# Shaping a Helical Minibinder Against a TIGR02647 Family Protein

A phenylalanine near the N terminus of the target, a bacterial TIGR02647 family protein, supplied the only aromatic ring in a site rich in leucines and dotted with charged residues.

Target sequence: MAFTPELIDELELLALFNLNNTQEGLKVHHTADGKAVAAARRLHDKGLIDQPDGGYLTSLGLDAAEQAQGLLTILKG

Starting minibinder, 73 residues in three helices: SLEEEMRDIKRKYTAIANILSILEGGAERREEIFREFMKEYAAMSLEELKAYVKELEEIADYILGIKDKNQNN

Modelled complex:
Amino acid sequence: MAFTPELIDELELLALFNLNNTQEGLKVHHTADGKAVAAARRLHDKGLIDQPDGGYLTSLGLDAAEQAQGLLTILKG
Amino acid sequence: SLEEEMRDIKRKYTAIANILSILEGGAERREEIFREFMKEYAAMSLEELKAYVKELEEIADYILGIKDKNQNN
């Protein structure tokens, strides 16, 4: 089982969502890092966010973001 | 103790498998892919598992460092 650069980029974006205020959402501007732009598109294609450049988490997206941020907490202690 | 370390490694690996199964499988294939991750877990030696978890810990440091920079910048 391997960590690809693409999966790492997706985890980075999921870590940025504010789980205490989901109405805040997220926006990845087209002038941002190209890896971040591509990762947002992949999250949207997977049904995790409602816009290709961010927006709000879907129900599956919220589950993914909660698990991603929980994982990062477990790994750092 | 070794037993505590092994339990900790299993916990971390299982959390990894949970998120990666969503990212690779979506709602439809999530459970299938999770089972594949757990089959790989059963096939790995302790040393392979330690190396894998250590790699993820380094990735977590990187991700958390980027998050701090974005908030401070």

All structures and binding outcomes here were computed, and none was measured. Each variant made one swap in the current lead, the best design up to that point, and was compared with it.

## The leucine patch and the acidic edge

L23->D was expected to reduce affinity sharply, so the starting design remained the current lead. Binder L23 had rested against target L7 and L11, with a backbone hydrogen bond to target K46. The aspartate variant could not be placed reliably on the target. Burying a charge among leucines is costly, which was the likely cause.

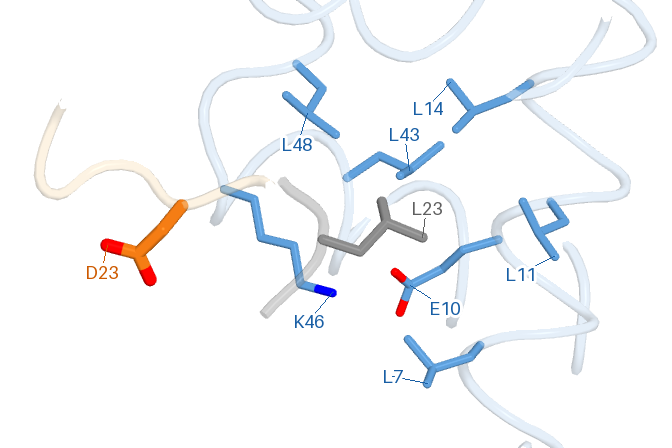
L23->D, overlaid on the earlier design's pose near target L7, L11 and K46, with the old side chain gray, the new one orange and target residues blue. Dashes in these pictures mark polar contacts in a single prediction; the text goes by what most predictions agree on, which may be fewer bonds.

I66->K scored above the starting design and became the current lead. The isoleucine had only grazed target E12, whereas the lysine formed a salt bridge with it. Binder N18 also gained contact with target Q67, and binder Y62 with target I8. Giving the glutamate an oppositely charged partner probably drove the gain.

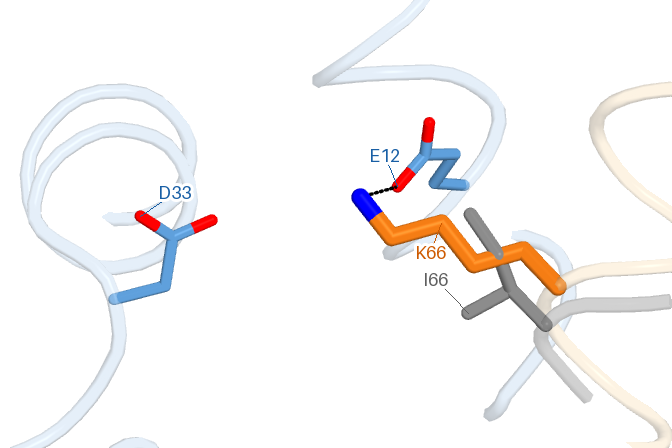
I66->K with target E12 and D33.

## Helix 1 along the target's C-terminal stretch

R11->K left predicted affinity about the same and was not kept. Both side chains lay against target I74, suggesting that either hydrocarbon stem could serve there.

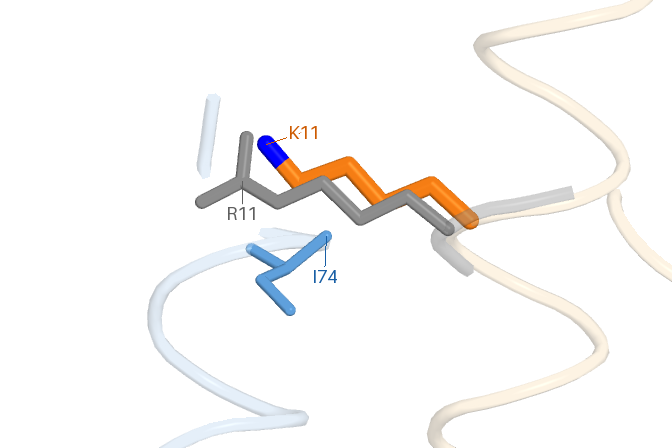
R11->K beside target I74.

The I22->W variant was expected to be a weaker binder and was set aside. Isoleucine had fitted among target L48, L60, D63 and A64, but tryptophan held only L60. The salt bridge from binder R30 to target D63 was among the other losses. The broad ring was probably too large for this recess and disturbed its neighbors.

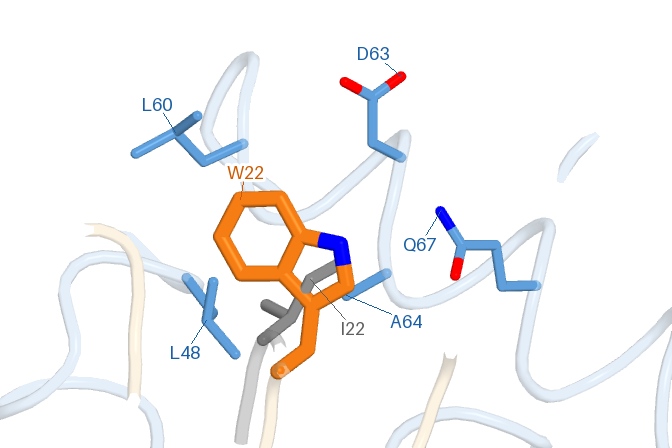
I22->W with target L48, L60, D63 and A64.

R11->M scored level with the current lead, so arginine stayed. Methionine merely brushed target I74, where arginine had made fuller contact. Neither the positive charge nor close contact seemed essential at this position.

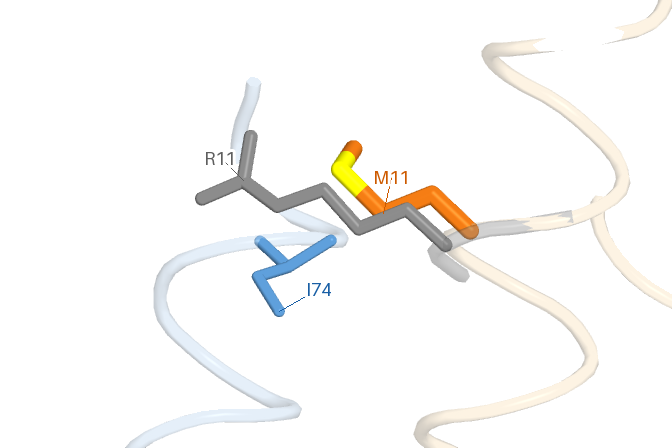
R11->M next to target I74.

## Around the target's termini

F37->Y was expected to enhance affinity and joined K66 in the current lead. Both rings, on binder helix 2, lay against target M1. Nearby, binder L20 gained contact with M1, while binder L23 lost target L7. Tyrosine's hydroxyl may have suited a partly exposed spot, but no new hydrogen bond appeared, and the contacts did not clearly explain the gain.

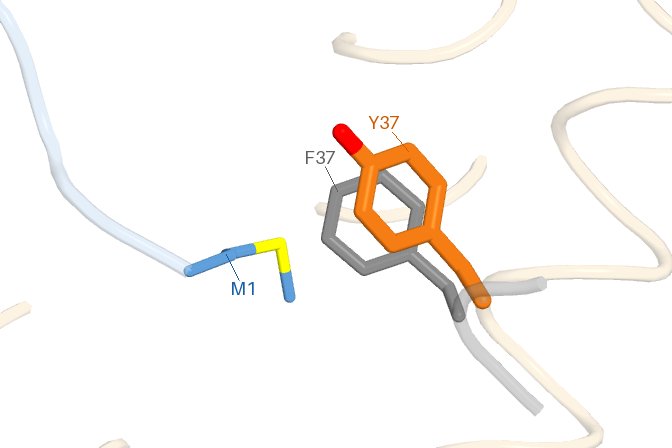
F37->Y with target M1.

D8->I made no appreciable difference to predicted affinity and was dropped. Neither residue kept a stable contact with the target, so the added hydrophobic surface apparently had nothing to cover.

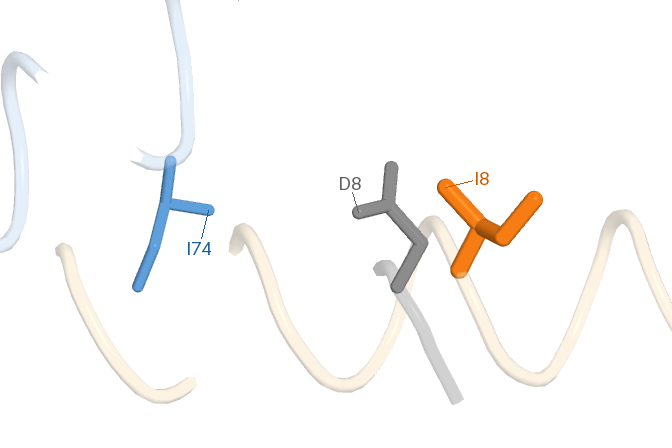
D8->I, with target I74 in view.

With K12->F, the design scored far below the current lead, and lysine was retained. The lysine had stretched across target I74 and L75, while the ring met L71 and L75 instead. Elsewhere, binder L20 lost target L7 and binder Y52 lost target F3. A rigid ring may have fitted less well than a flexible chain whose charged tip could reach water, although the contacts did not account for the size of the drop.

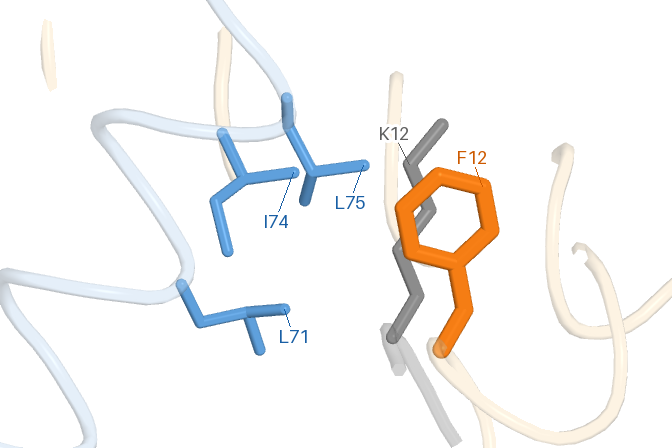
K12->F with target L71, I74 and L75.

The L56->I variant was expected to bind about as well as the current lead and was not adopted. Leucine had reached target F3, L71 and L75, whereas isoleucine, which branches nearer the backbone, reached only F3. New contacts, including binder L20 with target F3, may have compensated.

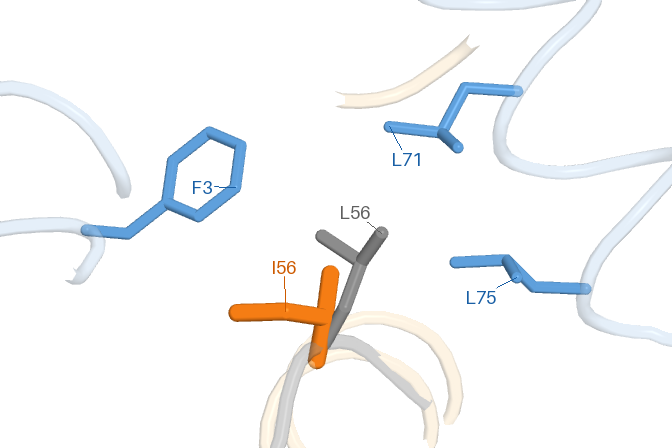
L56->I with target F3, L71 and L75.

## The binder's loop and tail

G26->Y was expected to reduce affinity, so glycine stayed. In the loop after helix 1, it had made glancing contact with target L60, while tyrosine leaned on target K46. Glycine allows backbone angles that other residues disfavor, so strain in the turn may have outweighed the new contact.

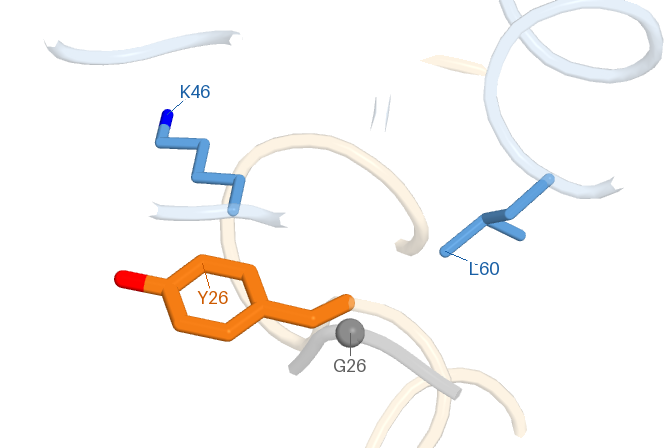
G26->Y with target K46 and L60.

N73->S scored about even with the current lead and was not carried forward. At the binder's C terminus, neither side chain engaged the target in a lasting way, which fitted the lack of effect.

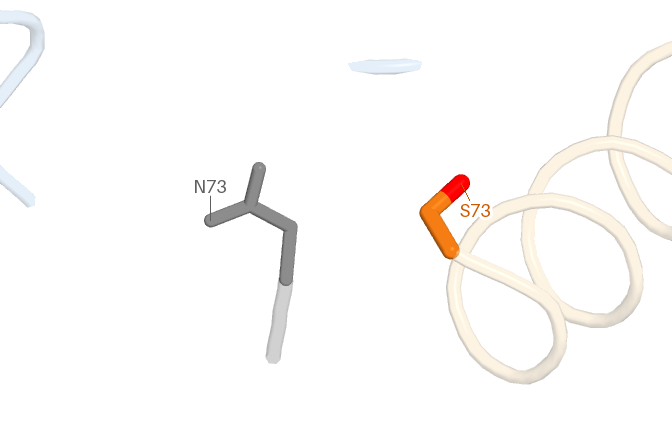
N73->S, with the old binder overlaid on the new pose and no target residue near enough to draw.

## The central face of helix 1 and its rim

Predicted affinity hardly moved with I22->T, and isoleucine was kept. Threonine preserved the contacts with target L60 and A64, gave up L48 and D63, and formed a hydrogen bond to Q67. That bond plausibly offset the lost packing. Together with the tryptophan result, this suggested that compact size mattered more here than strict hydrophobicity.

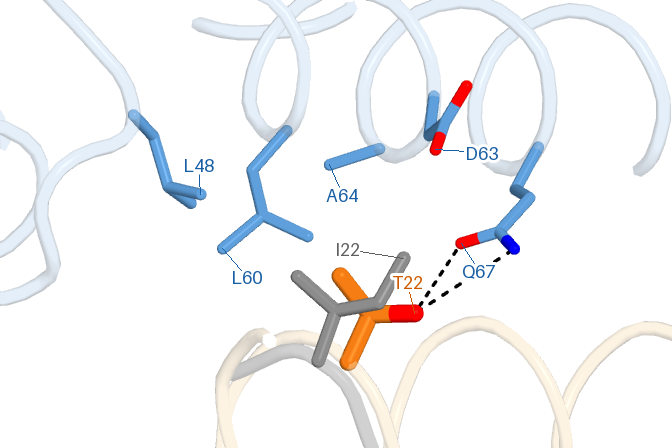
I22->T among target L48, L60, D63, A64 and Q67.

The I19->L variant was expected to be a stronger binder and took over as the current lead. Isoleucine had contacted target Q67, A68 and L71, and leucine exchanged L71 for A64. Because the two residues are isomers, the benefit probably came from shape, with leucine's more distant branch settling better over the small target alanines.

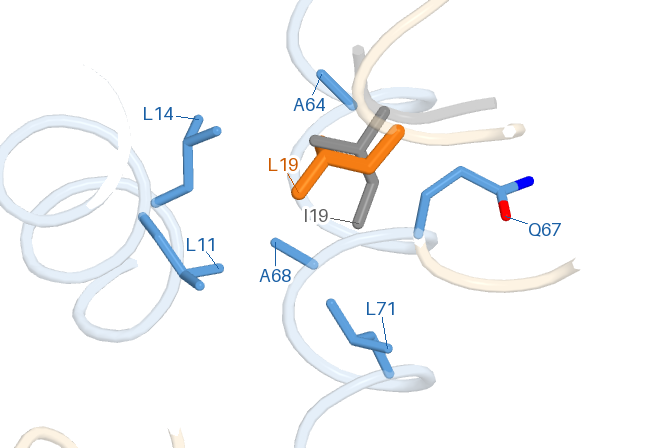
I19->L with target L11, A64, Q67, A68 and L71.

I16->A scored above the current lead and was carried forward. Alanine still met target L71, as isoleucine had. Around it, binder L19 and L20 gained target F3 and binder L23 regained target L7, although L20 let go of target M1 and L7, and binder Y37 of M1. Trimming the side chain may have let helix 1 settle closer to the target's phenylalanine.

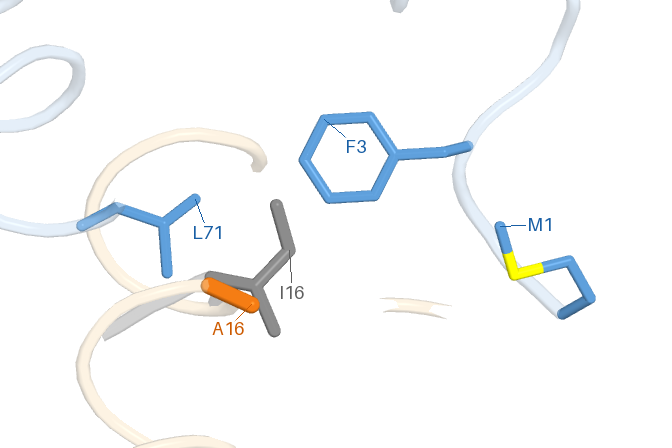
I16->A with target M1, F3 and L71.

Binder A15->S was expected neither to enhance nor to reduce affinity, and alanine remained. Its contact with target L71 gave way to light touches on Q67, G70, L71 and I74. Serine was apparently small enough to fit, but its hydroxyl offered no evident advantage.

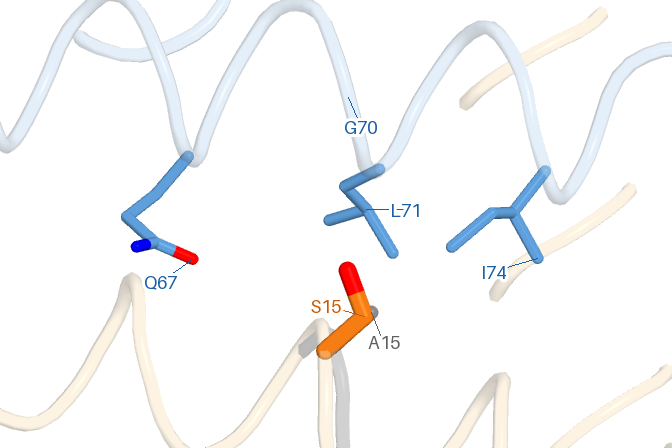
Binder A15->S with target Q67, G70, L71 and I74.

R30->L scored on a par with the current lead and was not taken up. Arginine, on helix 2, had formed a salt bridge with target D63, while leucine only skimmed target L60. The bridge may have been worth little, as is common where water competes, or rearranged contacts around target M1 may have balanced its loss.

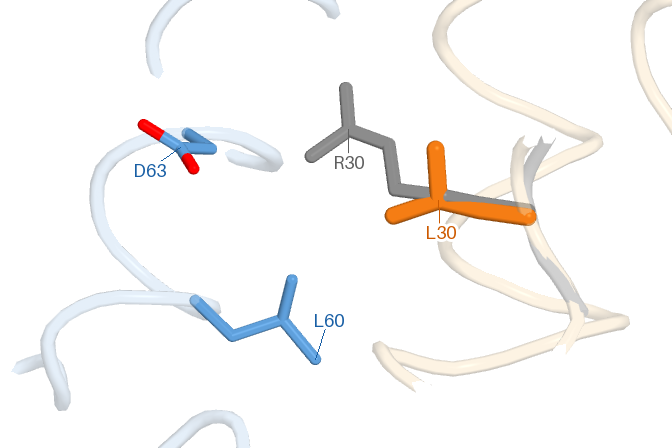
R30->L with target L60 and D63.

## The interface as a whole

The best design overall carried I16->A + I19->L + F37->Y + I66->K. It scored far above the starting design, and its interface was predicted with confidence.

Its sequence: SLEEEMRDIKRKYTAAANLLSILEGGAERREEIFREYMKEYAAMSLEELKAYVKELEEIADYILGKKDKNQNN

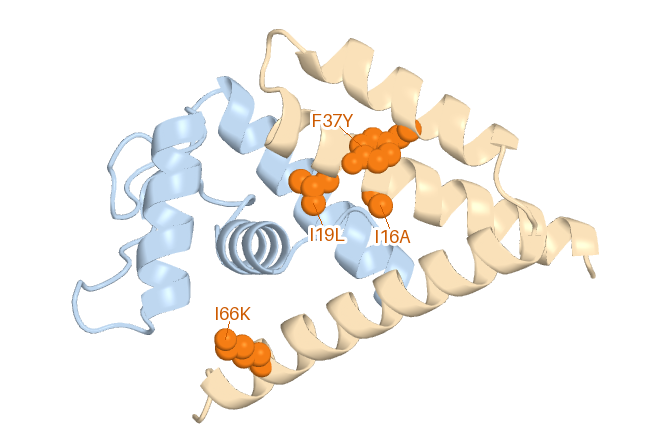
The whole final complex, with the target pale blue, the binder pale orange and the side chains that differ from the start as orange spheres.

The predictions favored a hydrophobic face built from binder helices 1 and 3. On helix 1, L19, L20 and L23 together covered target F3, L7 and L11, with L19 also spanning target A64 and A68. On helix 3, L56, I59, A60 and I63 met a surface including target F3, I8, L72 and L75. Fit appeared to count for more than bulk: the preferred binder residues were alanine at 16, leucine at 19 and 23, and a compact isoleucine or threonine at 22.

Around that core, the predictions favored binder lysine at 66 opposite target E12, lysine at 12 across target I74 and L75, tyrosine at 37 near the target's N terminus, and glycine in the loop at 26. Binder positions 8, 11, 15, 30, 56 and 73 tolerated the swaps tried. The changes to avoid, judged by predicted affinity, were a negative charge at binder position 23 and large aromatic rings at 12, 22 and 26.